# Shaping a minibinder for a bacterial DinB-like domain-containing protein

Target sequence: MSVKQSLKTLLARDLSRLFKEIENYKDETKLWIIAEDISNSGGNLCLHLIGNLSTYLAKELGGFPYERDRPAEFSTKGLSKETLLTMLKALSEKVEKTMESLTDEQLSANYPDEVLGYPMTSEYFIIHLSGHLNYHLGQINYHRRLLDTQS

Starting binder: GYEGEKNLDFTNEEKRKIVAAGYMLLQRLENELAEAEAAPDADSPEVKKIIRELRKKIDEVQYAIWDGSASAIYYMLNN

All structures and changes in binding described here are computed predictions, not measurements.

## The acidic loop and the histidine-rich surface

What do K15G, R16P and R52I do to the starting binder? K15 and R16, in its first helix, form salt bridges with target D113 and E114, while R52, in its second, pairs with target E36.

The modelled interaction gets weaker. All these bridges vanish and the binder shifts position. Lost charge pairing is a likely cause, and glycine and proline may also unsettle the helix.

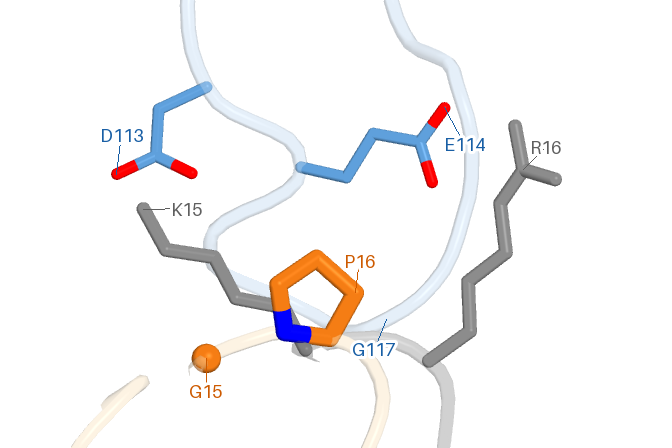
K15G and R16P beside target D113 and E114, with old side chains gray, new ones orange and target residues blue. The close-ups each come from a single predicted structure, whose polar contacts are dashed; only those that persist from model to model count as bonds in the text.

What about E13A, Y63D and W66L? Binder E13 has no lasting partner. In the second helix, Y63 rests against target Y135 and H136 and hydrogen-bonds to Q139, while W66 lies against target H128, G131, H132 and Y135.

This variant is predicted to be advantageous and becomes the best design so far. D63 only grazes the target, L66 keeps a backbone hydrogen bond to target H128, and binder N12 and R52 gain links to target P112 and D37. The contacts do not readily explain why shedding aromatic packing is favored.

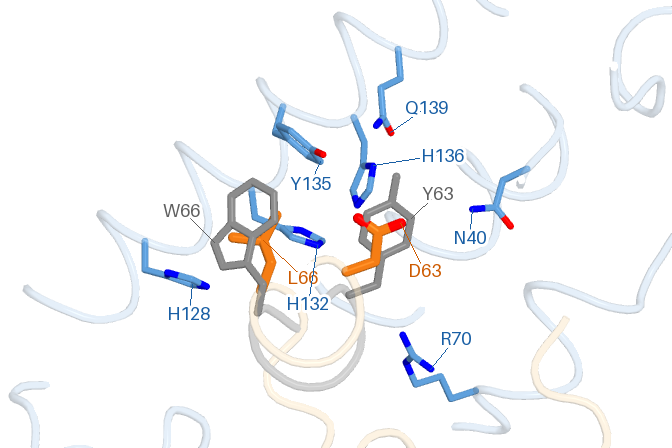
W66L and Y63D near target H128, H132, Y135 and H136.

How do Y2D, E5D and A20Q fare? In the binder's opening loop, Y2 leans on target R70 and F74, and E5 pairs with target R70 and touches P71. Binder A20 makes no regular contact.

Predicted binding is about unchanged, so the replacements are not kept. None of the new residues holds the target, suggesting that these loop contacts are dispensable here.

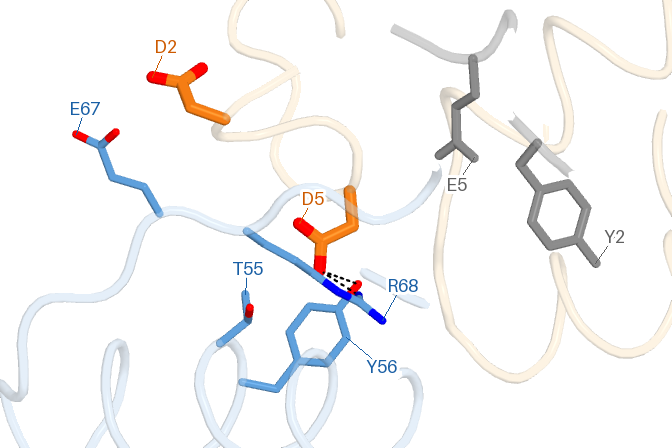
E5D and Y2D, with the old binder laid onto the new pose, near target T55, Y56, E67 and R68.

What follows from R16N, K56H and L66Y? Binder R16 pairs with target E114, K56 brushes target S39, and L66 bonds to target H128 through its backbone.

The set is predicted to be tolerated, and the best design so far stands. Y66 fits against target H128, H132 and Y135 and adds hydrogen bonds, while N16 trades the salt bridge for a bond to the backbone of target G117. Gains and losses may cancel.

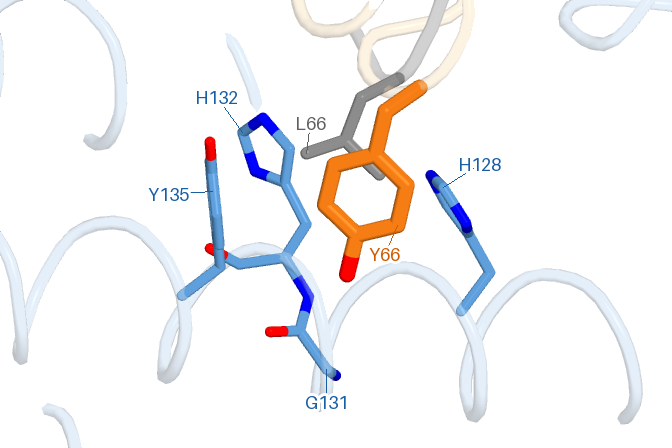
L66Y among target H128, G131, H132 and Y135.

## Around the end of the second helix

What happens with E3D, K15G and G68S? Binder E3 has no stable partner, K15 pairs with target D113, and G68, just past the second helix, makes a backbone hydrogen bond to target Y56.

These replacements are expected to hurt greatly. The binder can no longer be placed reliably, so new contacts cannot be read. Removing the lysine's charge could matter, as could losing a glycine, which allows turns that other residues find difficult.

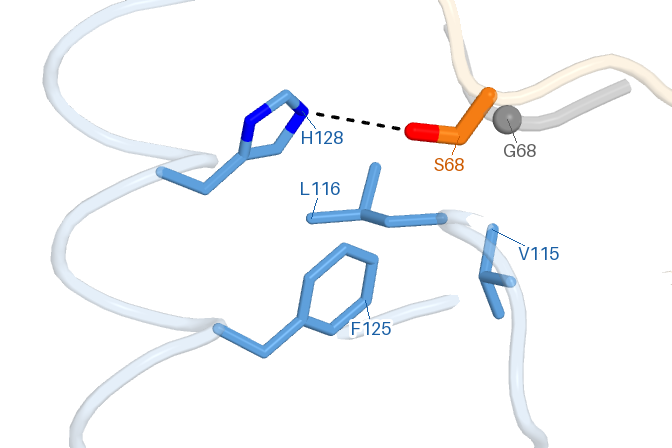
G68S near target V115, L116, F125 and H128.

And E5L, V19S and G68A? Binder E5 meets target R70 and P71, V19 in the first helix lies against target L116 and G117, and G68 bonds to target Y56.

The modelled interaction gets much weaker. L5 loses contact, S19 bonds to the backbone of target L116, and A68 presses against target V115 and L116 without the Y56 bond. Both variants at binder position 68 suggest little room for a side chain, though neither isolates it.

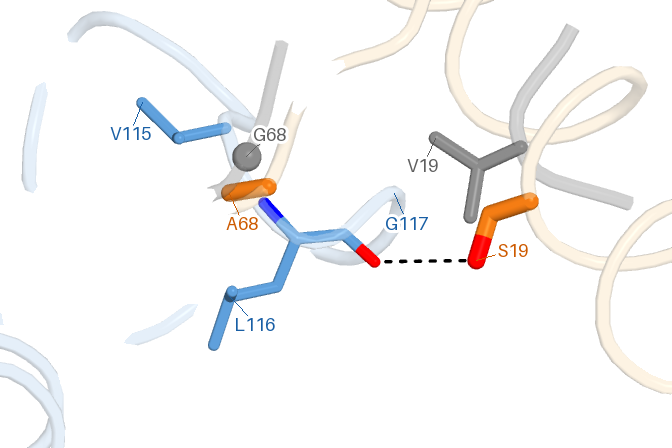
G68A and V19S beside target V115, L116 and G117.

Where do E5F, N12R and D63E lead? Binder E5 pairs with target R70, N12 in the first helix bonds to the backbone of target P112 and E114, and D63 skims target N40, R70, Y135 and H136.

Modelled binding stays level, and nothing is carried forward. E63 hydrogen-bonds to target H48, H132 and H136, R12 keeps the P112 bond, and F5 finds no partner. The longer acid's new bonds may only repay the cost of taking it out of water, or offset losses elsewhere.

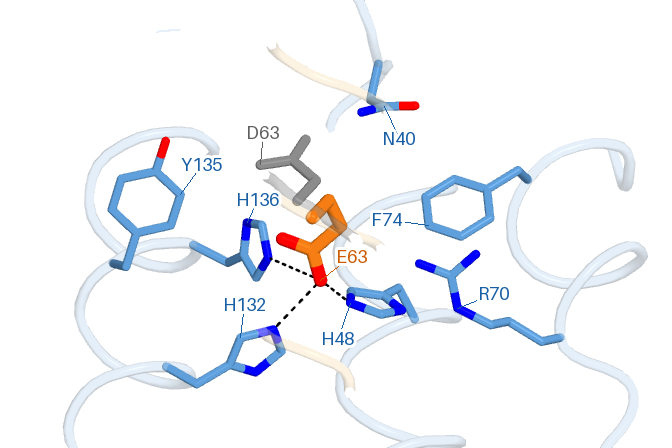
D63E among target H48, H132 and H136.

How does the binder respond to N7D, K15Y and D67R? Its N7 lightly meets target residues 68 to 71, and its K15 pairs with target D113. D67, ending the second helix, touches target H48, hydrogen-bonds to N52 and Y56, and forms salt bridges with R68 and R70.

The combination is predicted to be severely damaging, and no dependable arrangement emerges. An arginine facing two target arginines would probably be repelled, although the loss of K15 may contribute too.

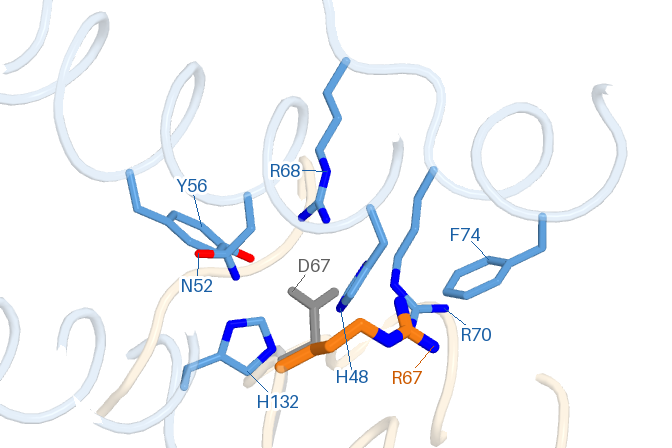
D67R, with the variant laid onto the earlier design's pose, near target H48, N52, Y56, R68 and R70.

## The opening loop and neighboring surfaces

What comes of E5D, N7E and R16K? Binder E5 and R16 form salt bridges with target R70 and E114, respectively, while N7 skirts target residues 68 to 71.

Little changes in the modelled interaction, and the variant is set aside. D5 and E7 only brush the target around P71, and K16 grazes target G117. Both bridges are gone, so neither appears essential, perhaps because water competes well for such charges.

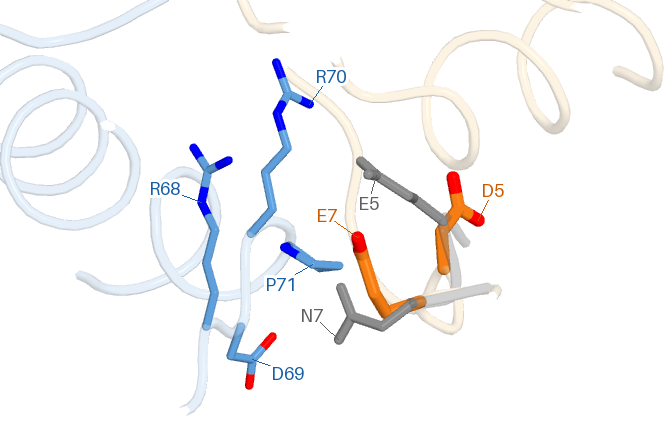
N7E and E5D beside target R68, D69, R70 and P71.

What is the effect of N7Q, M76A and N78Q? Binder N7 makes only glancing contact around target R70, and M76 and N78, in the third helix, do not engage the target.

Together they are expected to help, and all three enter the best design so far. Q7 remains loosely engaged, while A76 and Q78 stay off the interface. Binder A72 now touches target R70, as E5 loses its bridge to that arginine. These small shifts leave the gain unexplained.

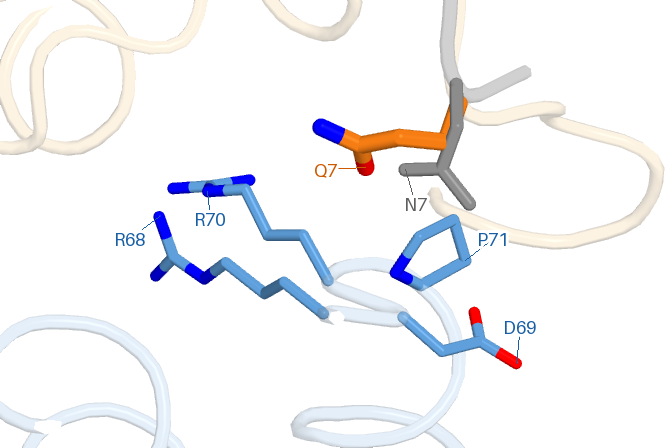
N7Q alongside target R68, D69, R70 and P71.

How do Y2Q, Y23R and L66W play out? Binder Y2 rests on target P71 and F74, Y23 in the first helix has no consistent partner, and L66 bonds to target H128.

Predicted binding weakens sharply. Q2 lets go, R23 grazes target L116 and Y118, and W66 sits against target H128 and H132. Binder D67 loses its bond to target Y56 and its packing against R70. Tryptophan may displace this neighbor, but bulk alone is an unlikely explanation, since the tyrosine variant is tolerated.

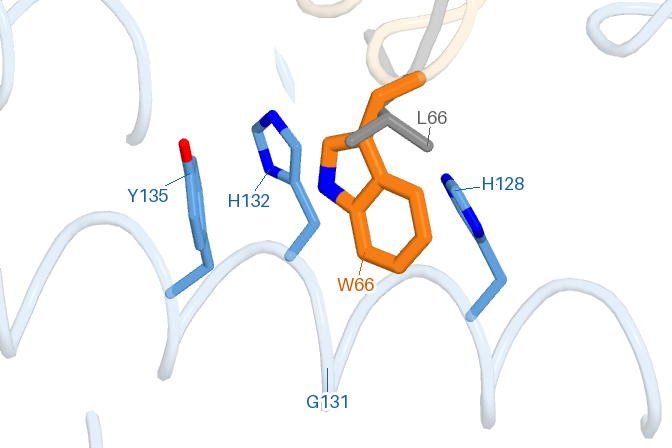
L66W beside target H128, G131, H132 and Y135.

What do E5Y, L8V and A34E bring? Binder E5 now touches only target P71, while L8 in the opening loop and A34 in the first helix make no sustained contact.

The modelled interaction gets stronger, and all three replacements are carried forward. Y5 lies against target P71 and hydrogen-bonds to R70, while binder Y2 gains target S39 and N40, and binder E3 gains P71. Tyrosine plausibly suits this spot by offering both a ring and a hydroxyl, which the earlier phenylalanine lacks. V8 and E34 stay out of contact but could act indirectly.

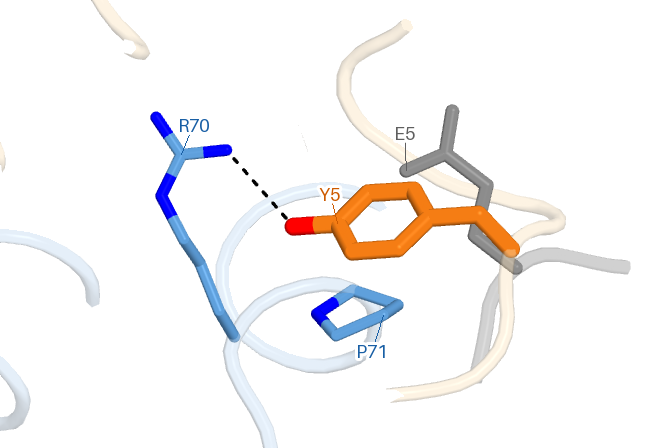
E5Y next to target R70 and P71.

## The second helix and its flanks

What if the binder takes D59Q, A64W and S69R? In its second helix, D59 hydrogen-bonds to target S39 and A64 brushes target R70. S69, in the following turn, sits against that same arginine.

This variant is predicted to be highly damaging. Q59 switches to target Y135, W64 finds no partner, and R69 reaches target F74 but brings its positive charge close to R70. Repulsion, crowding and the lost S39 bond are all possible causes.

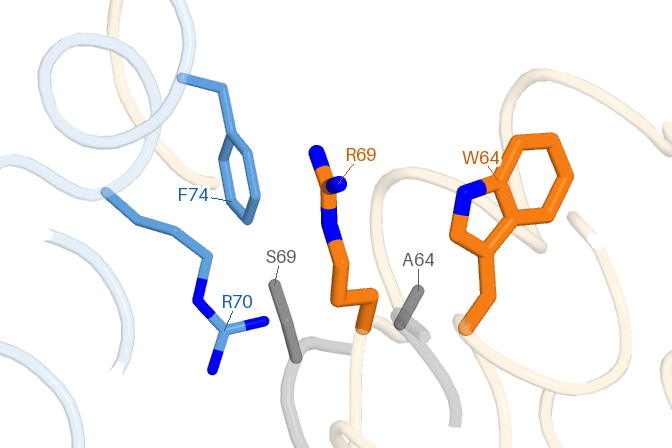
S69R and A64W near target R70 and F74.

What results from E3K, K15V and L66K? Binder E3 touches target P71 and S75, and K15 pairs with target D113. In the best design so far, L66 nestles against target H128, H132 and Y135.

A large loss of binding is predicted, with no trustworthy placement of the binder. Lysine may be costly to bury among those rings. This is also another unfavorable variant lacking K15, which hints that the D113 pairing matters.

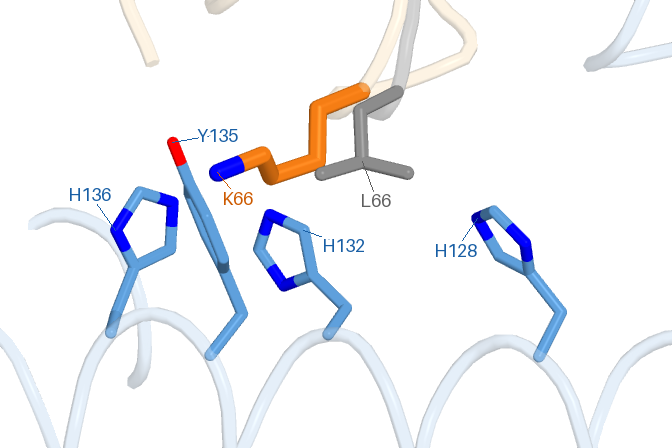
L66K, with the variant laid onto the earlier design's pose, near target H128, H132, Y135 and H136.

How about Y2V, R16H and L66V? Binder Y2 contacts target S39, N40 and F74, R16 pairs with target E114, and L66 spans target H128, H132 and Y135.

The replacements are expected to hurt considerably. V2 makes only faint contact, H16 hydrogen-bonds to target E114, and V66 retains only target H128. Binder D59 also loses target S39. Valine may be too short to span the patch, and it favors helices less than leucine does.

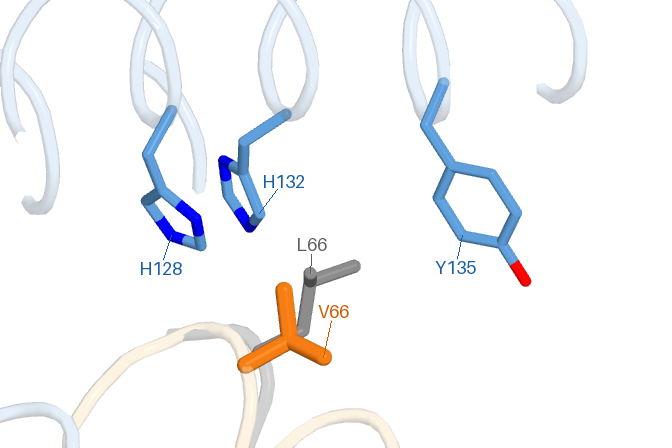
L66V beside target H128, H132 and Y135.

What do R52Y, I65V and S69W change? Binder R52 forms a salt bridge with target E36, I65 skims target L116, and S69 rests against target R70.

Here the modelled interaction gets far weaker. Y52 bonds to target D37 instead, V65 loses touch, and W69 covers target R70 and F74, while binder Y2 and E3 give up contacts. Like the earlier arginine, tryptophan at position 69 may crowd the opening loop, though the missing salt bridge could also count.

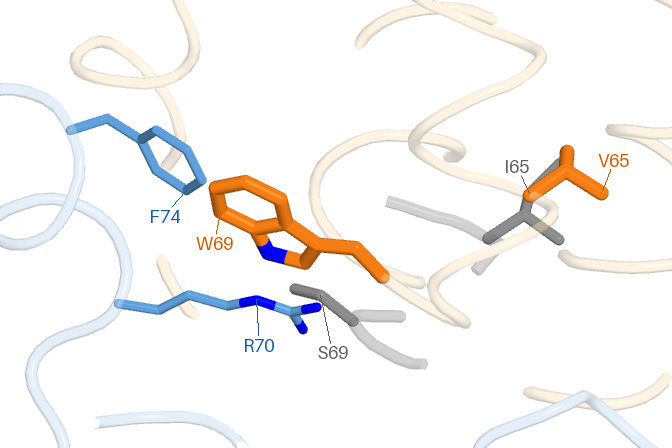
S69W and I65V with target R70 and F74.

Where do N12Y, K56S and D59Y leave the design? Binder N12 bonds to the backbone of target E114, K56 lightly meets target E36, I38 and S39, and D59 bonds to target S39.

They are predicted to be very damaging. Y12 bonds to the backbone of target P112 and lies along D113 and E114, S56 grazes target S39, and Y59 has no partner. The binder's opening loop again sheds contacts. Losing the S39 bond is a plausible cause, shared with the D59Q variant.

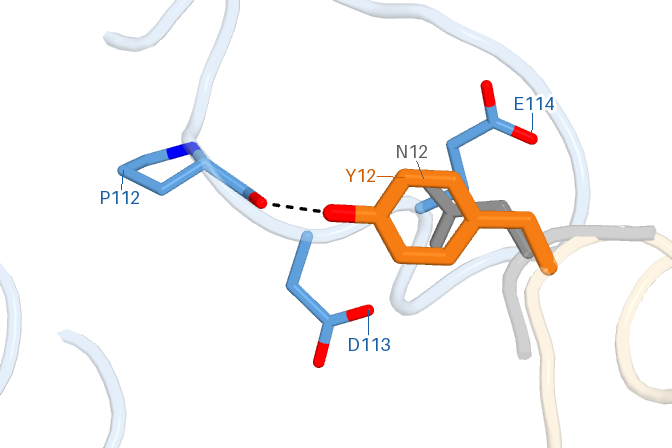
N12Y beside target P112, D113 and E114.

## The whole interface

The best design overall carries E5Y, N7Q, L8V, E13A, A34E, Y63D, W66L, M76A and N78Q. Its interface is modelled with confidence, and its predicted binding is far stronger than that of the starting binder.

Final binder: GYEGYKQVDFTNAEKRKIVAAGYMLLQRLENELEEAEAAPDADSPEVKKIIRELRKKIDEVQDAILDGSASAIYYALQN

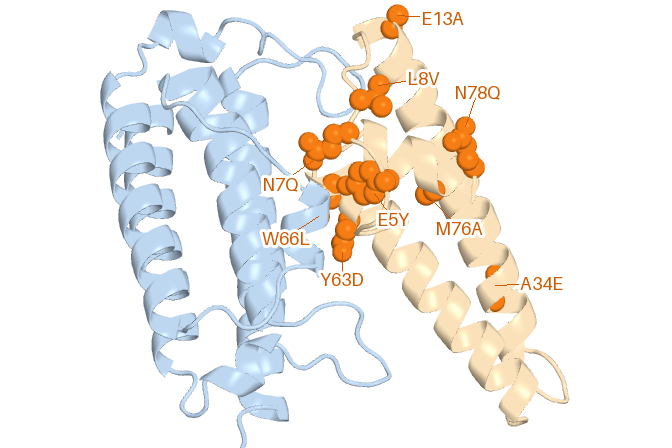
The whole final complex, with the target pale blue, the binder pale orange and side chains that differ from the start as orange spheres.

Because the replacements come in groups, lessons about single positions remain inferences. The predictions favor a compact anchor at binder positions 66 to 69: leucine, or possibly tyrosine, against target H128, H132 and Y135; aspartate facing target R68 and R70; glycine bonding to target Y56; and a small serine beside target R70.

Around this anchor, they favor binder K15 and R52 opposite target D113 and E36, binder D59 bonding to target S39, a nonpolar V19 against target L116, and binder Y5 at target R70 and P71. Binder positions 7 and 63 appear more forgiving, and the salt bridge made by R16 seems optional.

The predictions disfavor positive charge at binder positions 66, 67 and 69, a side chain at 68, bulk at 69, and giving up K15 or D59. Extra contacts elsewhere are not expected to make up for disturbing these positions.